Mutations in a helical minibinder modelled against a bacterial DAC domain-containing protein

A proline, set in a surface loop between a serine and a leucine, is the most distinctive residue of the site considered here. The target is a bacterial DAC domain-containing protein, and the binder is a helical minibinder of 63 residues. All structures and binding outcomes below are predicted, and none is measured.

Target sequence: MAEEIAEALDRLSRASTGAIIAVEGDIGLEEFITTGVPMEAKVSADLLTTIFTPYSPLHDGAVLIRGDQIIGAGCVLPLTQFKVADKSLGTRHRAALGLSEETDATVLVVSEETSTISVASHGLLYRHLTPQQVRDLLSGAVSHLEGGERVTQPAT

Starting binder sequence: SKEEELKRLKEEYRRLGRELVRVVEKLEATKDPKERERLRKEEDRVLRRMQEVKEKIKKIEAQ

Predicted starting complex, target first:
């Protein structure tokens, strides 16, 4: 699972292809599957790359992963309700932050504009990650990332 | 009825999603260049059909 995701992120980043992948924690993501296509597919770099290809109808939505299975694609995620002043952060980053605020999911983002890999977790954003850093996080080789940023501000 | 047509289209969209998975799995298992080219064309066909079904769903939901 972690190896295949890291390979997909490497391919997508090299191709400057936007992507958003939510890895389920203890809180289930079932409610978001109905906005997309339910799947029962083993996580693979080829399938993830195909899903996010720009001419795919699934490109604009999120992939949801439970364990080693893709459970949904093309899924609509909640955007963060807080203000995000950093103009370099796009809609995929806002969705990743939103889901990571409401759940314990680890949400992975590839920017189509900068080709950078980010992770949103517990409302924090970790930027400029390598595929290896994501692999280590998802495989449990490390328990957490360092340098998480609070990029949101509570509405006043 | 619009409700019956919408249900049928959503079921077709899900069926096409499962077909896409099957095609990608066959691509992963196949090394023969000619068979891989055939499977990539099939992959493109499934993706185009999914786009068509998605657009039909959008039109009905907008009415």

A script chooses the mutations, and each mutant is made from the running best and compared with it. The first running best is the starting design, which cannot be placed on the target with confidence.

With p.Gln51Trp, in the binder's second helix, predicted binding is greatly improved. The glutamine has no reliable contacts for comparison, but the tryptophan lies against target Tyr55, Ser56 and Pro57 and forms a hydrogen bond to the Tyr55 backbone. An indole offers both a broad face and an NH donor, a combination that plausibly anchors the binder on this loop. The mutant becomes the running best.

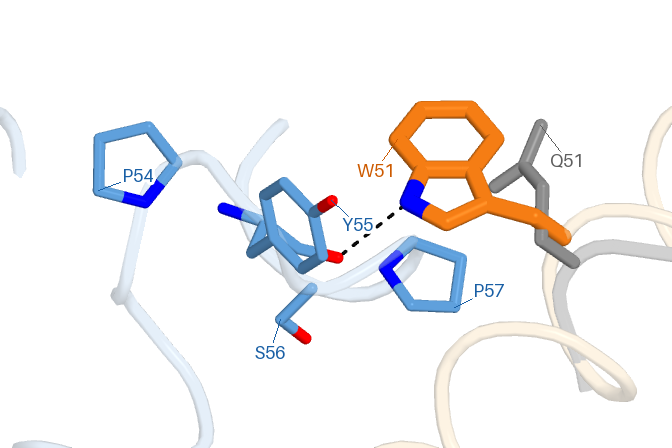
Binder p.Gln51Trp beside target Pro54, Tyr55, Ser56 and Pro57, with the old side chain in gray, the new one in orange and target residues in blue. Dashes in these pictures mark polar contacts in a single prediction; the description keeps to bonds found in a majority of the models.

The mutant p.Leu47Tyr, one turn earlier in the same helix, ranks far lower. Binder Leu47 rests on target Ser56, whereas tyrosine leaves the complex without a dependable arrangement. Its length or its hydroxyl may be hard to accommodate, although there are no new contacts to confirm this.

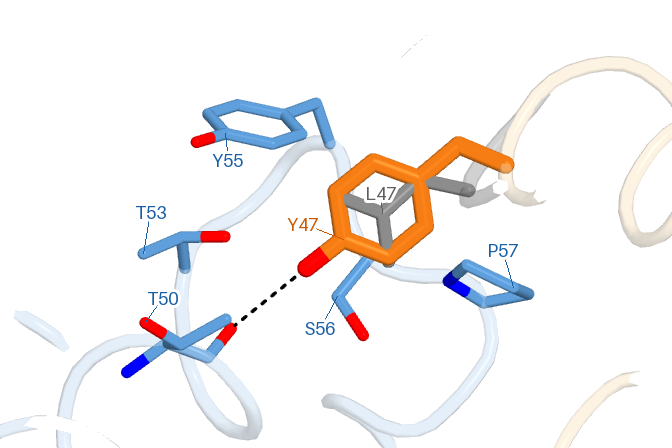
Binder p.Leu47Tyr with target Thr50, Thr53, Tyr55, Ser56 and Pro57.

At the same position, p.Leu47Phe is superior by the score. Phenylalanine keeps the leucine's contact with target Ser56 and also reaches Thr50, Thr53 and Pro57. Target Thr50 loses its packing with binder Leu20 and its hydrogen bond from binder Glu43, but a ring spanning the target's helix and loop appears to outweigh both losses. The contrast with tyrosine points to the hydroxyl as the earlier difficulty. Phe47 is carried forward.

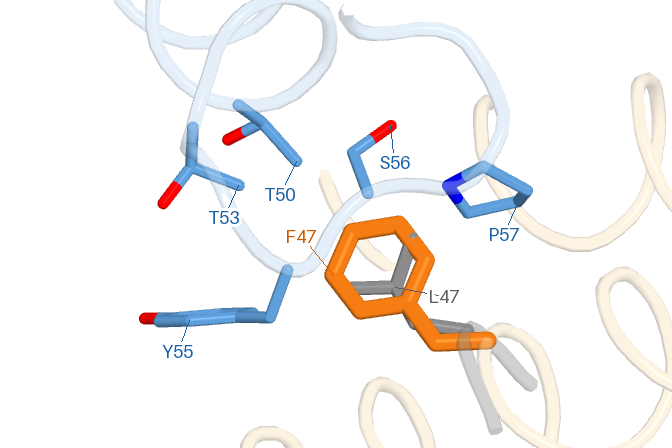
Binder p.Leu47Phe with target Thr50, Thr53, Tyr55, Ser56 and Pro57.

For p.Lys54Arg, farther along the second helix, predicted affinity is lower. Both side chains form a hydrogen bond to the backbone of target Pro57, and arginine adds a salt bridge with target Asp60. The contacts do not explain the decline, though surface ion pairs often contribute little because both partners give up water to form them. Lysine stays.

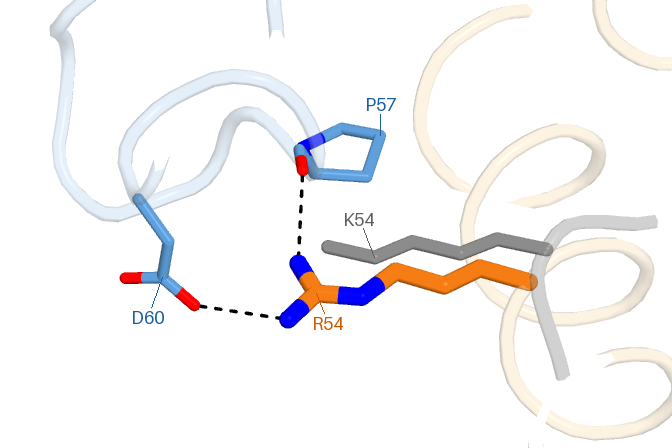
Binder p.Lys54Arg near target Pro57 and Asp60.

The double mutant p.Arg14Tyr/p.Glu43Leu, with a mutation in each helix, ranks far higher. Binder Arg14 contacts target Pro38, and the tyrosine covers both Val37 and Pro38 on that strand. Binder Glu43 only grazes target Thr50, while the leucine sits firmly against it. Each mutation replaces a charged side chain with one better suited to nonpolar packing, which may account for the gain, but their shares cannot be separated. Both enter the running best.

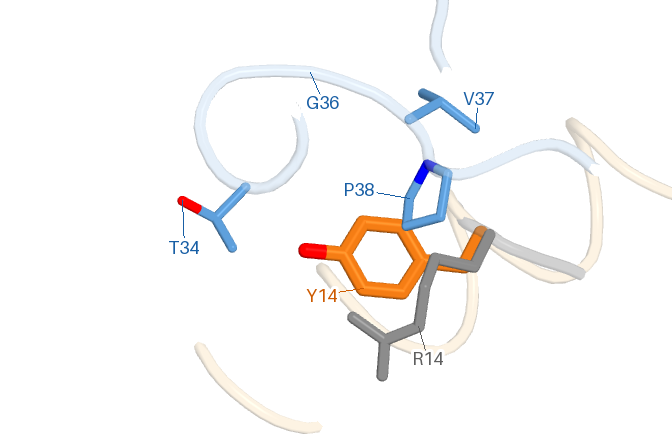
Binder p.Arg14Tyr with target Thr34, Gly36, Val37 and Pro38.

In the loop between the binder's helices, p.Thr30Ser leaves predicted binding essentially unchanged. Neither residue makes a persistent contact with the target, so the loss of a methyl group presumably has no bearing on the interface. The running best keeps threonine.

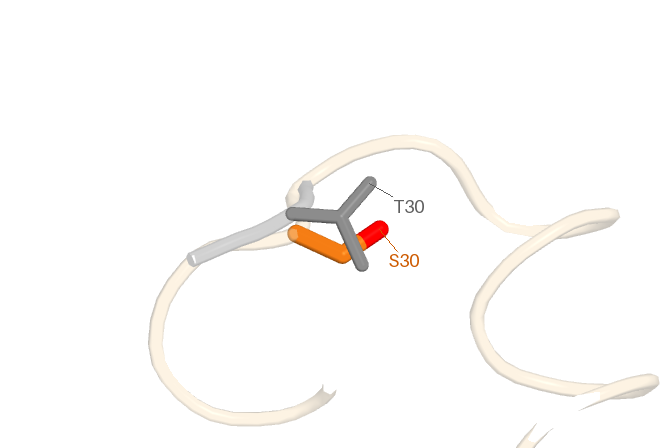
Binder p.Thr30Ser, with no target residue near enough to be drawn.

The first-helix mutation p.Val21Trp is computed to be strongly unfavorable. Binder Val21 nestles among target Met39, Ala41 and Leu47, and with tryptophan the binder can no longer be positioned reliably. This nonpolar patch between strand and helix probably has room for a compact side chain but not for an indole. Valine is retained.

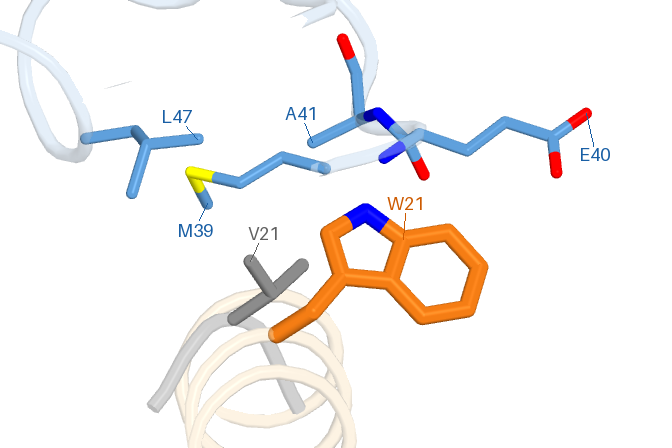
Binder p.Val21Trp with target Met39, Glu40, Ala41 and Leu47.

With p.Tyr13Met/p.Met50Val, predicted binding is reduced. In the first helix, binder Tyr13 contacts target Val37 and Leu58, and methionine keeps only Val37. In the second, binder Met50 contacts target Pro57 and Leu58, and the shorter valine keeps only Pro57. Elsewhere, binder Tyr14 loses target Val37, and binder Trp51 loses both its hydrogen bond to the target Tyr55 backbone and its contact with Ser56. Uncovering target Leu58 may loosen the surrounding interface, but neither mutation can be blamed alone. The pair is set aside.

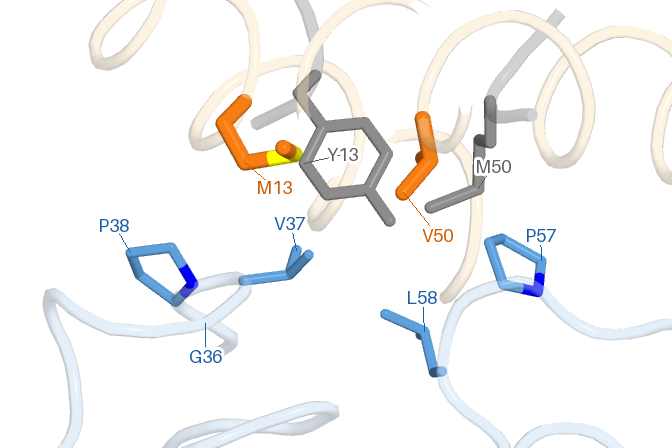
Binder p.Tyr13Met/p.Met50Val with target Gly36, Val37, Pro38, Pro57 and Leu58.

The mutant p.Trp51Asp is inferior by the score. Tryptophan covers target Ser56 and Pro57 and bonds to the Tyr55 backbone, whereas aspartate merely brushes Pro57. A short carboxylate has no ring surface and cannot donate a hydrogen bond to a backbone carbonyl, which is a likely reason for the loss. Trp51 remains.

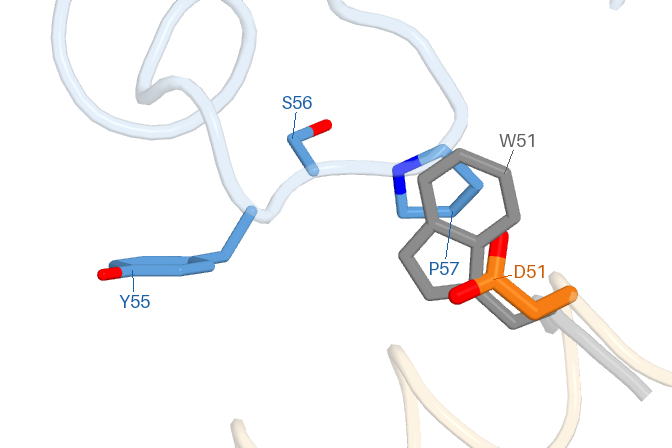
Binder p.Trp51Asp beside target Tyr55, Ser56 and Pro57.

Removing a hydroxyl through p.Tyr14Phe gives a mutant that ranks about level with the running best. Phenylalanine lies on target Val37 and Pro38 just as tyrosine does, suggesting that the ring supplies the useful contact and the hydroxyl is dispensable. The mutation is not adopted.

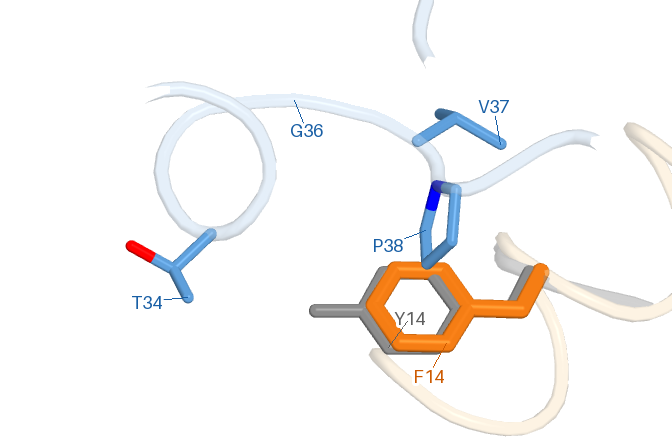
Binder p.Tyr14Phe with target Thr34, Gly36, Val37 and Pro38.

For p.Leu20Met/p.Lys41Arg, predicted affinity is about the same. Binder Leu20, in the first helix, makes only glancing contact with target Met39, Thr50 and Leu58, and methionine settles against target Leu47 instead. Binder position 41, in the second helix, has no lasting contact as either lysine or arginine. Binder Trp51 also gains a contact with target His59. Both substitutions conserve side-chain character and seem to rearrange the packing without net benefit, and neither is kept.

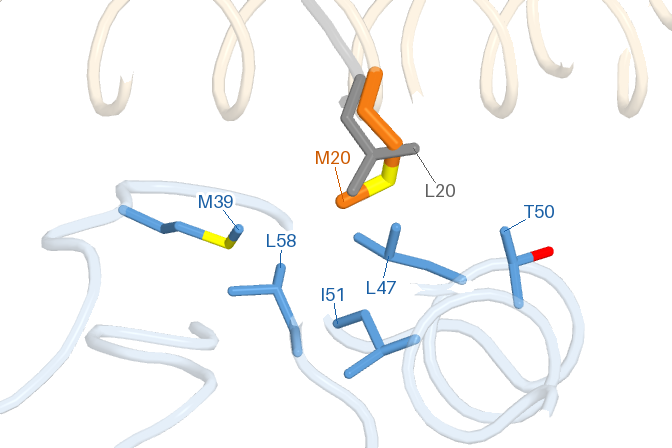
Binder p.Leu20Met with target Met39, Leu47, Thr50, Ile51 and Leu58.

The mutation p.Leu20Glu sharply reduces predicted binding. The leucine's light contacts with target Met39, Thr50 and Leu58 give way to a complex with no trustworthy placement. Since methionine is tolerated here, the probable cause is a charge introduced into largely nonpolar surroundings. A residue that makes little contact can still be restricted in its chemistry, and Leu20 stays.

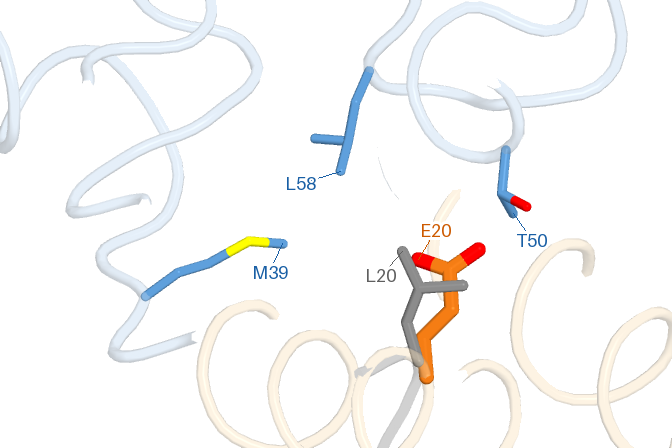
Binder p.Leu20Glu, laid onto the earlier design's pose, with target Met39, Thr50 and Leu58.

With p.Phe47Trp, the design is far inferior by the score. In the running best, binder Phe47 contacts target Thr50, Thr53, Tyr55, Ser56 and Pro57, and tryptophan touches the very same residues. The contacts therefore do not account for the result, though the larger ring may fit the space less comfortably. Phenylalanine is retained.

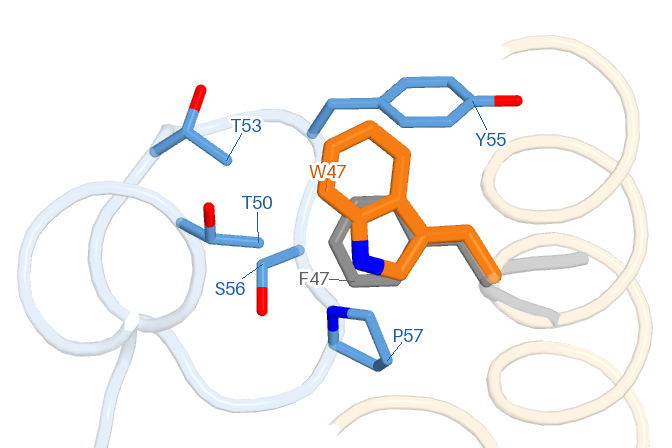
Binder p.Phe47Trp among target Thr50, Thr53, Tyr55, Ser56 and Pro57.

The mutant p.Leu43Tyr has much lower predicted affinity. Binder Leu43 leans on target Thr50, and with tyrosine no well-defined binding mode emerges. A long, rigid ring with a polar tip may crowd this spot, one turn from binder Phe47, where the more flexible leucine and glutamate both permit a modelled complex. The running best keeps leucine.

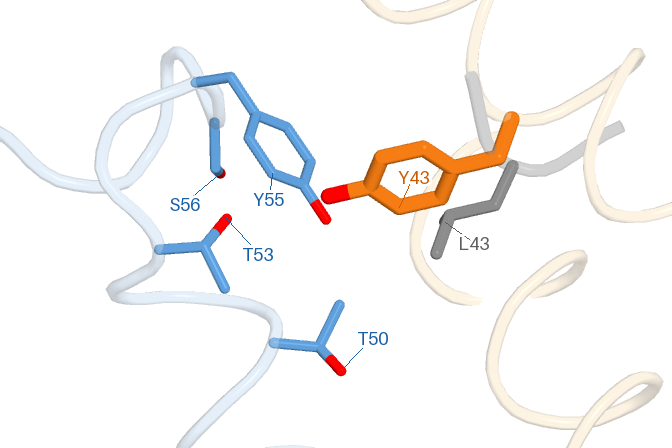
Binder p.Leu43Tyr with target Thr50, Thr53, Tyr55 and Ser56.

In the first helix, p.Tyr13Trp is computed to be roughly neutral. Tryptophan preserves the tyrosine's contacts with target Val37 and Leu58 and extends to Pro57. The position appears to have room for a larger aromatic residue, but the added contact brings no evident advantage, and Tyr13 stays.

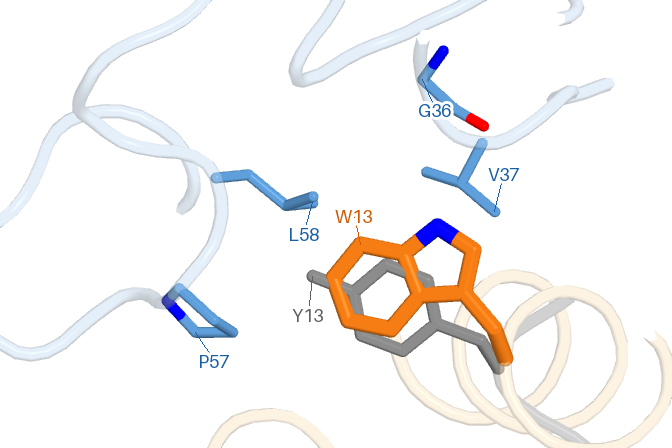
Binder p.Tyr13Trp with target Gly36, Val37, Pro57 and Leu58.

Early in the second helix, p.Glu37Ala makes no appreciable difference to predicted binding. Neither glutamate nor alanine engages the target consistently, as expected for a position outside the interface. The running best is unaltered.

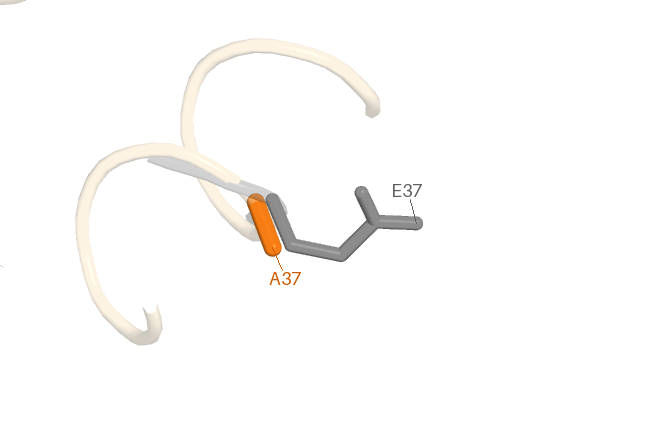
Binder p.Glu37Ala, with no target residue within drawing distance.

The aromatic exchange p.Trp51Phe ranks lower. The hydrogen bond to the target Tyr55 backbone and the packing against Ser56 disappear, leaving only a faint contact with Pro57. Together with the aspartate result, this suggests that an aromatic ring alone is insufficient and that the indole's reach, its NH group or both are needed. Tryptophan is kept.

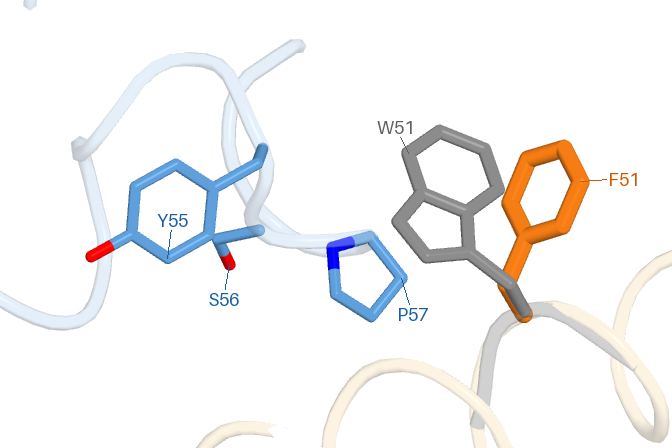
Binder p.Trp51Phe beside target Tyr55, Ser56 and Pro57.

The mutation p.Phe47Arg is computed to be highly unfavorable. Where phenylalanine fits against target Thr50, Thr53, Tyr55, Ser56 and Pro57, arginine only skims Thr50, Tyr55 and Pro57. A flexible, charged side chain probably cannot reproduce the ring's packing, and none of these target residues offers an opposite charge. Phe47 remains.

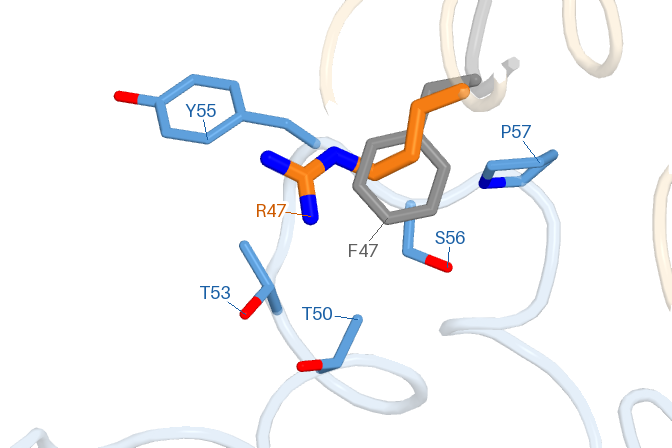
Binder p.Phe47Arg among target Thr50, Thr53, Tyr55, Ser56 and Pro57.

When p.Lys54Arg is made again, now in a binder carrying Tyr14 and Leu43, predicted binding is about unchanged. As before, arginine maintains the hydrogen bond to the target Pro57 backbone and adds a salt bridge with target Asp60. The contacts do not show why the outcome differs between the two backgrounds, but the added ion pair comes with no improvement in either. Lysine is retained.

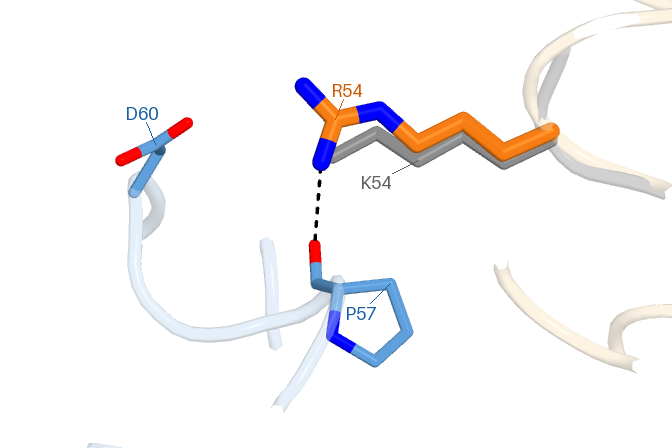
Binder p.Lys54Arg with target Pro57 and Asp60.

The best design overall is p.Arg14Tyr/p.Glu43Leu/p.Leu47Phe/p.Gln51Trp. It ranks far higher than the starting design, and its interface is predicted with confidence.

Final binder sequence: SKEEELKRLKEEYYRLGRELVRVVEKLEATKDPKERERLRKELDRVFRRMWEVKEKIKKIEAQ

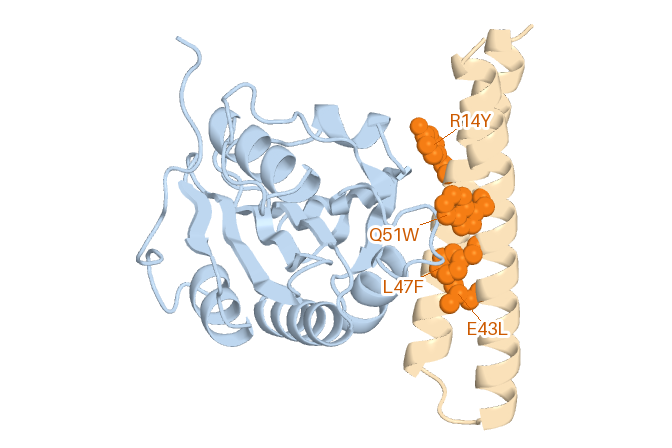
The whole final complex, with the target in pale blue, the binder in pale orange and the side chains that differ from the start as orange spheres.

Against this target, the predictions favor a largely nonpolar binder face with closely matched side-chain sizes. The binder's second helix covers the target loop from Thr53 to Leu58. Tryptophan is preferred at binder position 51, where it lies on target Ser56 and Pro57 and bonds to the Tyr55 backbone. Binder position 47 favors phenylalanine, which bridges target Thr50 and the loop, with leucine ranking lower and tyrosine, tryptophan and arginine far lower. Around these residues, binder Leu43 contacts target Thr50, binder Met50 covers target Pro57 and Leu58, and binder Lys54 bonds to the target Pro57 backbone.

On the binder's first helix, the predictions support aromatic residues facing the target strand at Val37 and Pro38, with tyrosine or tryptophan at position 13 and tyrosine or phenylalanine at 14. The computed benefit of Tyr14 is established only together with Leu43. Binder position 21 suits a compact nonpolar residue such as valine, and position 20 accepts leucine or methionine. Binder Val24 rests against target Asp46, Leu47 and Thr50, while binder Glu28 forms a hydrogen bond to target Ser44 and lies against the like-charged Asp46. Neither is mutated, so their preferences are untested.

The predictions disfavor the large rings tried at binder positions 21 and 43, the charged residues tried at 20, 47 and 51, and the joint trimming of 13 and 50 that uncovers target Leu58. They show no gain from mutations away from the interface or from an added salt bridge to target Asp60. What they favor is aromatic rings of the right size on the target's loop and strand, aliphatic side chains against its helix, and hydrogen bonds to the backbone of the loop.